The target is a thioesterase domain-containing protein.

Target sequence: MRLHVPTPLRWSDLDAYGHVNNARMLSLLEEARIQAFWVNEDGTAEHAVGASTAVLDATPGSATITLIARQEVEYLAPIPYQRLPLDIELWIGHMGGASLDVCYEVHSPAGVEPRTLYTRAVTTIVLVDASTERPRRMTDAEREAWEPYLGEPIEFRRR

Starting minibinder sequence: MRRYRAYIEEDDRVLAEAEFDADTKHAVFINRSPFGYGEDLLLLLDEIQNNEGDELVFDERELLEFYRNGRLEDFERNVRAVAKRIA

Here is the predicted structure of the unmutated complex.
């Protein structure tokens, strides 16, 4: 199953030609995964797109740190400014003991034709115990929350 | 072929690196530190693509000027960044 995270663009995301800057794309992907996997600042997930998947806590003093170990991105088409939010699809391509591969497909807004695929990406996240500073295993609750969203890994084009 | 590499190092240890293929628009980022360097590496990759030479090297002071916001201010050690064309 895939999560659909509507992700609005801001003027600060754009280059001088009105297209999303490649560096800003990483920030948009981060925002999408935060909405999918992190609870709100008040500890609730009621407004989260992925209320069943939002089980990570990013509040100050949290017992878990998340590290981005690796990212792989294909910028398939330039993303023009548009008022409607991008439709960012997220799923999990692989779930390890202490890590997960978050897969993304960045699409034109829901309901807009033609449907365009702008970007494909994978982010490898490692869960780290804040007190030991070492990788920690996923909890049973985290695995149960994320397992329904396991899917095929992205195969990037090779040169 | 237009391929580029950027990396950030401290005392000759690579903290984070990226490669970008400008023809296929494919990028890979690898991070070996507790800090995220993804946007920094992309900025460096963009800079080397616009450079007439094959390599750019930035020391700590040059990095602070380059980013203007001092994202690398937390490094109190010999940190530098390199961007280069590799194909």
């Amino acid at each position: 199953m895939r999560l659909h995270v509507p992700t609005p663009l801001r003027w600060s995301d754009l280059d001088a030609y009105g297209h999303v800057n490649n560096a800003r794309m990483l920030s948009l992907l981060e925002e999408a995964r935060i909405q999918a996997f992190w609870v709100n600042e008040d500890g609730t997930a009621e407004h989260a797109v992925g209320a069943s998947t939002a089980v990570l806590d990013a509040t100050p003093g949290s017992a878990t740190i998340t590290l981005i170990a690796r990212q792989e991105v294909e910028y398939l088409a330039p993303i023009p400014y548009q008022r409607l939010p991008l439709d960012i699809e997220l799923w999990i391509g692989h779930m390890g003991g202490a890590s997960l591969d978050v897969c993304y497909e960045v699409h034109s807004p829901a309901g807009v034709e033609p449907r365009t695929l702008y970007t494909r990406a994978v982010t490898t996240i490692v869960l780290v115990d804040a007190s030991t500073e070492r990788p920690r295993r996923m909890t049973d609750a985290e695995r149960e929350a994320w397992e329904p969203y396991l899917g095929e890994p992205i195969e990037f084009r090779r040169r | 072929m237009r391929r580029y590499r950027a990396y950030i190092e401290e005392d000759d240890r690579v903290l984070a690196e990226a490669e970008f293929d400008a023809d296929t628009k494919h990028a890979v980022f690898i991070n070996r530190s507790p800090f995220g360097y993804g946007e920094d590496l992309l900025l460096l990759l963009d800079e080397i693509q616009n450079n007439e030479g094959d390599e750019l090297v930035f020391d700590e002071r040059e990095l602070l000027e380059f980013y203007r916001n001092g994202r690398l201010e937390d490094f109190e050690r010999n940190v530098r960044a390199v961007a280069k064309r590799i194909a």

Nothing here rests on binding measurements: every structure and every outcome is a computed prediction.

## Mutant 1: D23R and E39W

The binder's Asp23 lies in a loop and has no lasting contact with the target. Its Glu39, on helix 1, rests against target Ala23 and hydrogen-bonds to target Ser27. Together the mutations are predicted to be severely damaging, so the starting design remains the incumbent.

Trp39 still meets target Ala23, but the bond to Ser27 is gone, and the new arginine finds no partner. Replacing a hydrogen-bonding carboxylate with a bulky ring is the likelier cause, although the loop's charge reversal may contribute.

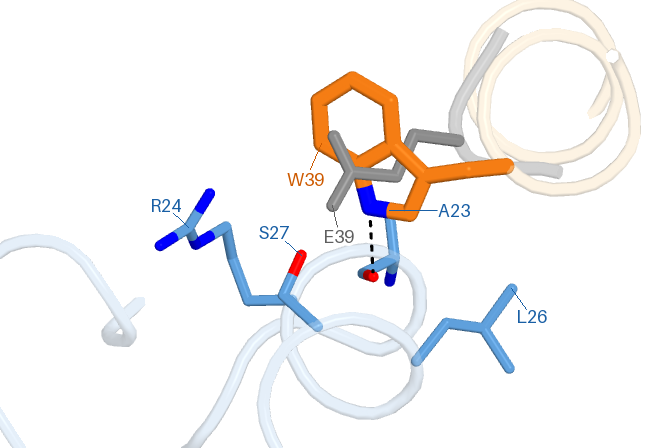
E39W beside target Ala23, Arg24, Leu26 and Ser27, with the old side chain gray, the new one orange and target residues blue. In every panel, a dashed line is a polar contact in that particular model; the text follows the consensus of the predictions, so the two can differ.

## Mutant 2: K25Q

Lys25, on the binder's strand 3, lies against target Tyr75 and pairs with it through backbone hydrogen bonding. The glutamine version is a better predicted binder and becomes the incumbent.

Gln25 keeps the same contacts, and elsewhere binder Met1 now touches target Arg159. These contacts do little to explain the gain. Perhaps a neutral side chain suits this spot better than a charged one.

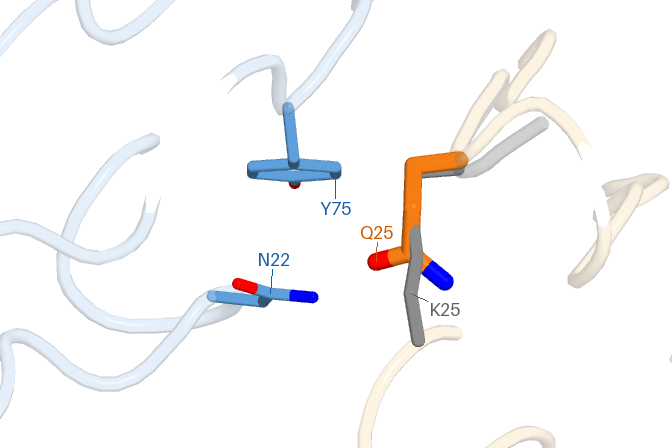
K25Q with target Asn22 and Tyr75.

## Mutant 3: P34R

Pro34, in the binder loop after strand 3, only grazes target Leu67. Arginine is predicted to be tolerated here, with no clear gain, and the incumbent stays.

Arg34 forms a salt bridge with target Glu133. Binder His26 also reaches target Arg158, while the contact made by binder Met1 disappears. An exposed salt bridge often earns little, because both charges already interact well with water, and that may be the case here.

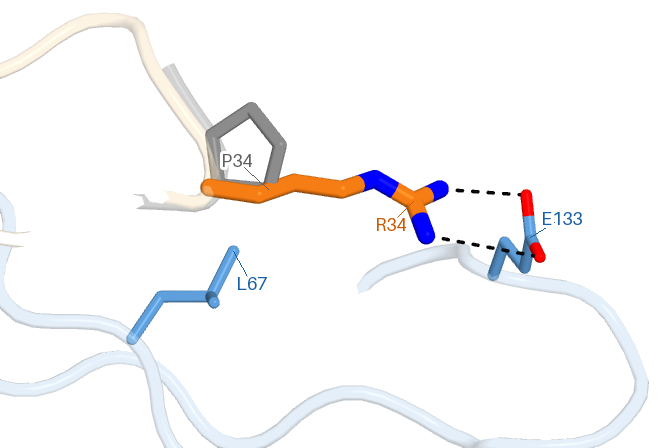
P34R with target Leu67 and Glu133.

## Mutant 4: Q25W, N31R and L42W

Binder Gln25 pairs with target Tyr75. Further along strand 3, Asn31 hydrogen-bonds to the backbone of target Ile68 and Ala69, while Leu42 on helix 1 sits against target Ala23 and Leu26. By the model, this mutant is far less likely to bind, and it is discarded.

All those contacts survive. Trp25 even adds target Asn22, and Arg31 leans on target Ile68 and Ala69, though binder Ile30 loses touch with target Arg70. The contacts hardly account for so large a drop. Three bigger side chains may crowd the interface, but none can be blamed individually.

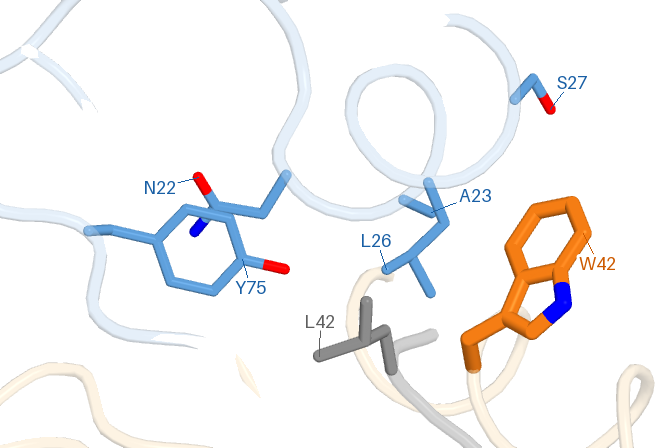
L42W among target Asn22, Ala23, Leu26, Ser27 and Tyr75.

## Mutant 5: P34R, G36D and L42M

In the binder's loop, Pro34 skims target Leu67 and Gly36 has no regular partner. Binder Leu42 touches target Ala23 and Leu26. The combination is predicted to be advantageous, and all three mutations are carried forward.

Arg34 lies along target Leu67 and forms a salt bridge with Glu133, Asp36 meets target Ile68, and Met42 touches target Asn22, Ala23 and Tyr75. Binder Phe20 gains contact with Tyr75, while binder Met1 leaves target Arg159. Since P34R alone changes little, the gain probably needs at least one of the other mutations. Flexible methionine may fit the surface better, and aspartate gives the loop a side chain to offer the target.

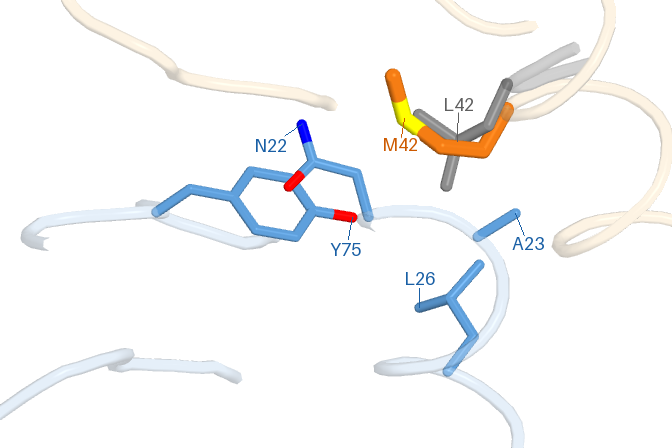
L42M with target Asn22, Ala23, Leu26 and Tyr75.

## Mutant 6: D36E and D46Y

Binder Asp36 rests on target Ile68, and Asp46 on helix 1 brushes target Asn21, Asn22 and Ala23. The result is a poorer predicted binder, leaving mutant 5 as the incumbent.

Glu36 keeps Ile68 and hydrogen-bonds to target Gln71, while Tyr46 touches and hydrogen-bonds to target Asn22. The contacts look richer, so they do not explain the decline. A new hydrogen bond need not repay the cost of immobilizing a longer side chain.

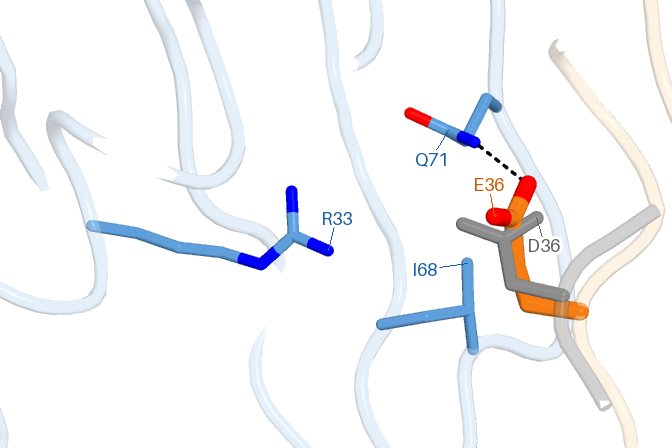
D36E near target Arg33, Ile68 and Gln71.

## Mutant 7: A27I, F29H and I30R

All three positions lie on the binder's strand 3. Ala27 pairs with the backbone of target Val73, Phe29 pairs with target Gln71 and presses against both it and Leu26, and Ile30 touches target Arg70. The model makes this mutant much less likely to bind, and the incumbent stands.

Backbone pairing holds, and Ile27 adds side-chain contact with Val73. His29 gains a hydrogen bond to Gln71 but gives up Leu26, Arg30 puts positive charge beside Arg70, and binder Phe20 loses target Tyr75. Lost hydrophobic contact and charge repulsion are both plausible causes.

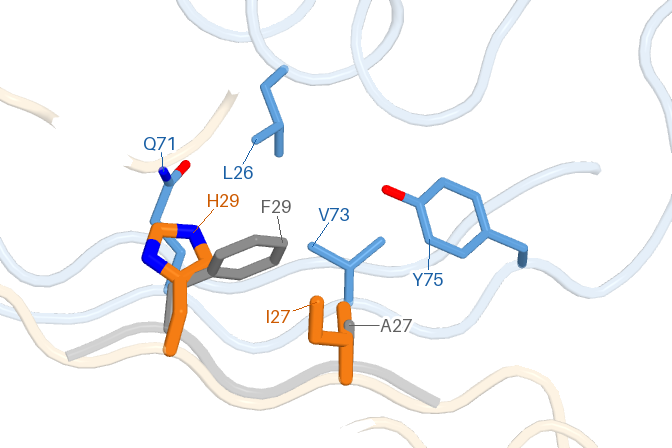
F29H and A27I with target Leu26, Gln71, Val73 and Tyr75.

## Mutant 8: M42A and L43F

On the binder's helix 1, Met42 touches target Asn22, Ala23 and Tyr75, and Leu43 also touches Ala23. The pair is predicted to be tolerated, performing about as well as the incumbent without replacing it.

Ala42 retains only Ala23, which Phe43 scarcely reaches. Binder Glu39 loses a salt bridge with target Arg24 and comes near the like-charged target Glu30. The contacts do not explain why these losses cost so little, but the result suggests that a long side chain at 42 is not essential.

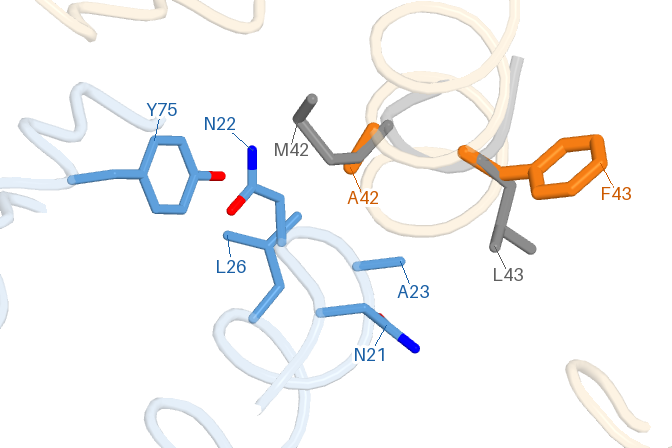
M42A and L43F with target Asn21, Asn22, Ala23, Leu26 and Tyr75.

## Mutant 9: H26R and V28G

On binder strand 3, His26 hydrogen-bonds to target Glu72 and lies against Glu72, Glu74 and Phe156. Binder Val28 also touches Glu72. Predicted binding is essentially unchanged, so neither mutation is kept.

Arg26 makes a salt bridge with Glu72, keeps Phe156 and hydrogen-bonds to the backbone of target Arg157, but leaves Glu74. Gly28 makes only glancing contact, and binder Ile30 loses target Arg70. Gains from the arginine may offset losses from the glycine, or both changes may simply be minor.

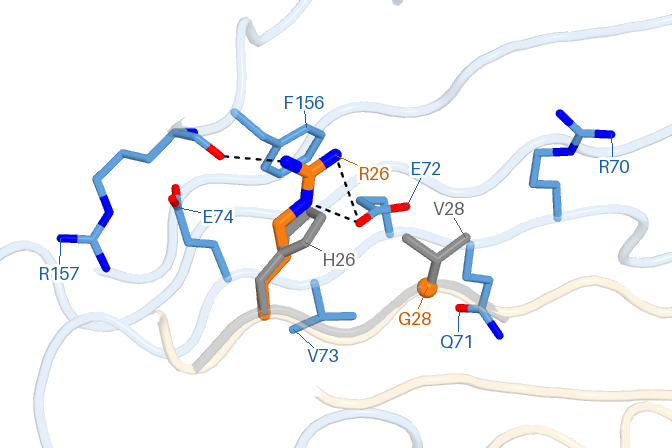
H26R and V28G along target Arg70 to Glu74, with Phe156 and Arg157.

## Mutant 10: G38S and E62Q

Gly38, on the binder's helix 1, just brushes target Leu26, while Glu62 on helix 2 makes no persistent contact. This mutant is more likely to bind, by the model, and takes over as the incumbent.

Ser38 settles against Leu26 and hydrogen-bonds to target Gln71, whereas Gln62 stays clear of the target. Serine is the more obvious explanation, since it is small enough to fill a narrow gap and brings a hydroxyl. An indirect effect of removing the charge at 62 cannot be excluded.

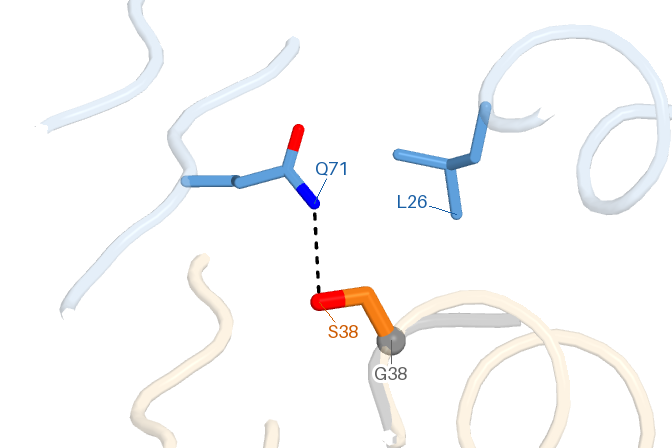
G38S with target Leu26 and Gln71.

## Mutant 11: Y67F

Tyr67, on the binder's helix 2, has no stable contact with the target. Phenylalanine leaves predicted binding about the same, and the incumbent is retained.

Phe67 makes no contact either, so the missing hydroxyl probably has no role at the interface.

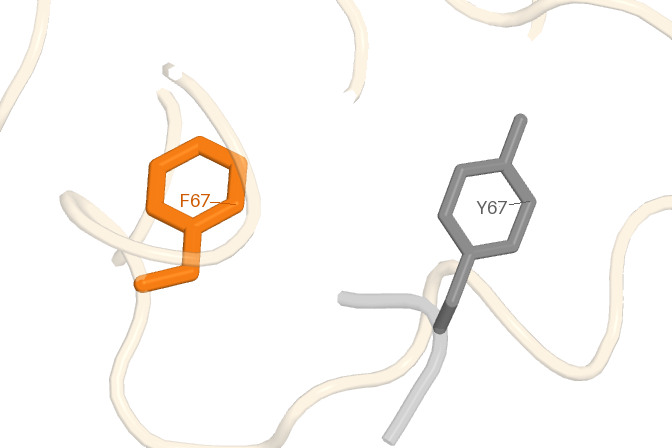
Y67F, with the old binder laid onto the new pose and no target residue close enough to draw.

## Mutant 12: A27Y, N31F and D36F

Binder Ala27 pairs with target Val73, and binder Asn31 bonds to the backbone of target Ile68 and Ala69. In the incumbent, Asp36 touches target Ile68, hydrogen-bonds to Gln71 and forms a salt bridge with Arg33, despite lying near Glu30. The three substitutions are predicted to be damaging and are dropped.

Strand pairing persists, and Tyr27 reaches target Tyr75. Phe31 touches Ile68 and Ala69 but loses the hydrogen bond to Ile68, and Phe36 disengages altogether. Binder Phe20 loses Tyr75, and binder Phe29 and Ser38 both lose target Leu26. The rings seem to sacrifice polar contacts while disturbing their neighbours' packing.

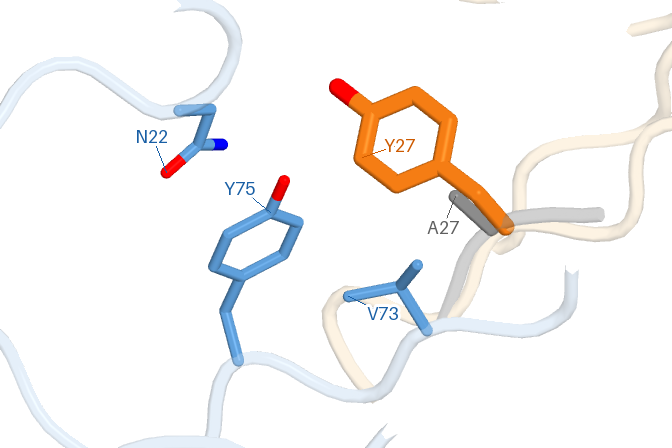
A27Y with target Asn22, Val73 and Tyr75.

## Mutant 13: F20M and S38D

Phe20, on binder strand 2, rests against target Tyr75. Binder Ser38 touches target Leu26 and hydrogen-bonds to Gln71. A poorer predicted binder results, and the incumbent is unchanged.

Met20 only skims target Asn22 and Tyr75. Asp38 keeps the bond to Gln71 but loses Leu26, while binder Asn31 and Asp36 lose their hydrogen bonds to target Ile68 and Gln71, respectively. Methionine may be a weak substitute for an aromatic ring, and a carboxylate may sit badly between a leucine and the binder's own Asp36.

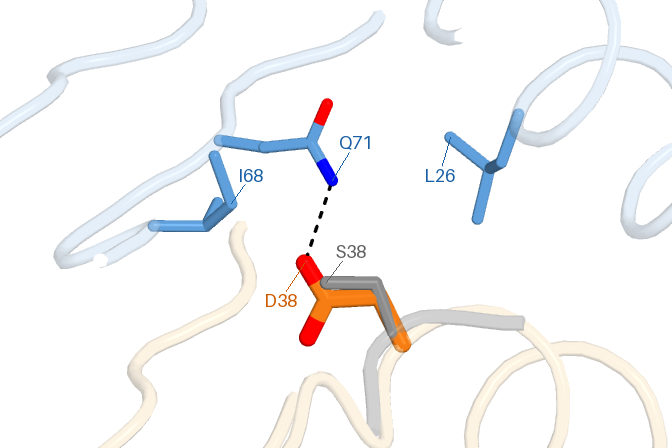
S38D with target Leu26, Ile68 and Gln71.

## Mutant 14: H26R, N31H and M42Y

Binder His26 contacts target Glu72, Glu74 and Phe156, and binder Asn31 bonds to the backbone of target Ile68 and Ala69. Binder Met42 touches target Asn22, Ala23, Leu26 and Tyr75. The model rates this mutant less likely to bind, so it is set aside.

Arg26 behaves as in mutant 9, and His31 preserves the hydrogen bonds. Tyr42 bonds to Asn22 but loses Leu26. Binder Phe20 also loses Tyr75, and binder Asp36 its bond to target Gln71. Because H26R appears in a tolerated mutant, suspicion falls on the rings at 31 and 42, which may fit poorly.

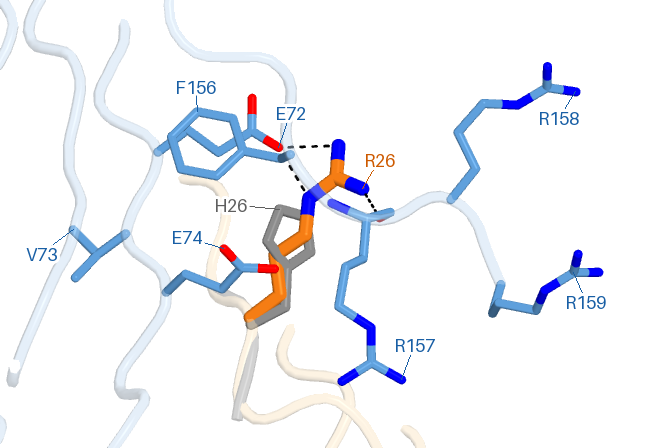
H26R with target Glu72, Val73, Glu74 and Phe156 to Arg159.

## Mutant 15: T24A, A27I and V28T

Thr24, in a binder loop, has no consistent partner. On strand 3, Ala27 pairs with target Val73 and Val28 touches target Glu72. These mutations are predicted to be damaging, and none is kept.

Ala24 grazes target Arg158, Ile27 adds packing against Val73, and Thr28 makes only light contact. Binder Phe20 loses target Tyr75, binder His26 loses target Glu74, and binder Asp36 loses its bond to target Gln71. Each mutant with a larger residue at 27 fares worse and loses the Phe20 contact, which suggests crowding, though none tests that position alone.

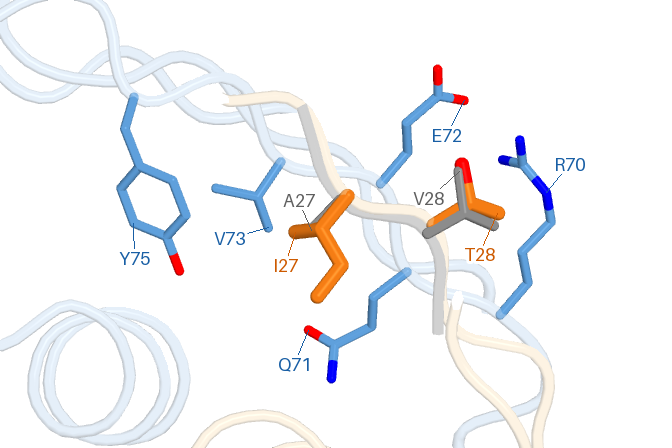
A27I and V28T along target Arg70, Gln71, Glu72, Val73 and Tyr75.

## The final design

The best design is mutant 10, which carries K25Q, P34R, G36D, G38S, L42M and E62Q. It is a far better predicted binder than the starting design, and its interface is modelled with confidence.

Final sequence: MRRYRAYIEEDDRVLAEAEFDADTQHAVFINRSRFDYSEDLMLLLDEIQNNEGDELVFDERQLLEFYRNGRLEDFERNVRAVAKRIA

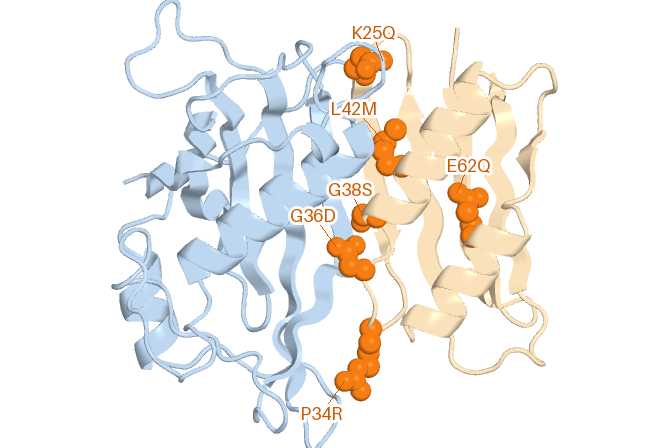
The whole final complex, with the target pale blue, the binder pale orange and side chains that differ from the start as orange spheres.

## What this target wants

The predictions favor a binder strand that pairs with target Tyr75, Val73, Gln71 and Ala69 through binder positions 25, 27, 29 and 31. They favor glutamine over lysine at 25, the only gain traced to a single mutation. The other preferences are inferred from combinations: small alanine at 27, hydrophobic phenylalanine at 29 reaching target Leu26, and compact, polar asparagine at 31. Histidine or arginine at 26 can engage target Glu72, and phenylalanine at 20 suits target Tyr75.

In the binder's loop and first helix, the predictions favor aspartate at 36 near target Arg33 and Gln71, serine at 38 between target Leu26 and Gln71, and glutamate at 39 for target Arg24 and Ser27. Position 42 suits a non-aromatic, nonpolar side chain such as methionine, and even alanine appears tolerated. Arginine at 34 gives no clear benefit alone.

The predictions argue against larger residues at binder positions 27 and 31, aromatic rings at 36, 39 and 42, negative charge at 38, and positive charge facing target Arg70. Extra contacts alone are a poor guide, since several mutants add them and still become poorer predicted binders.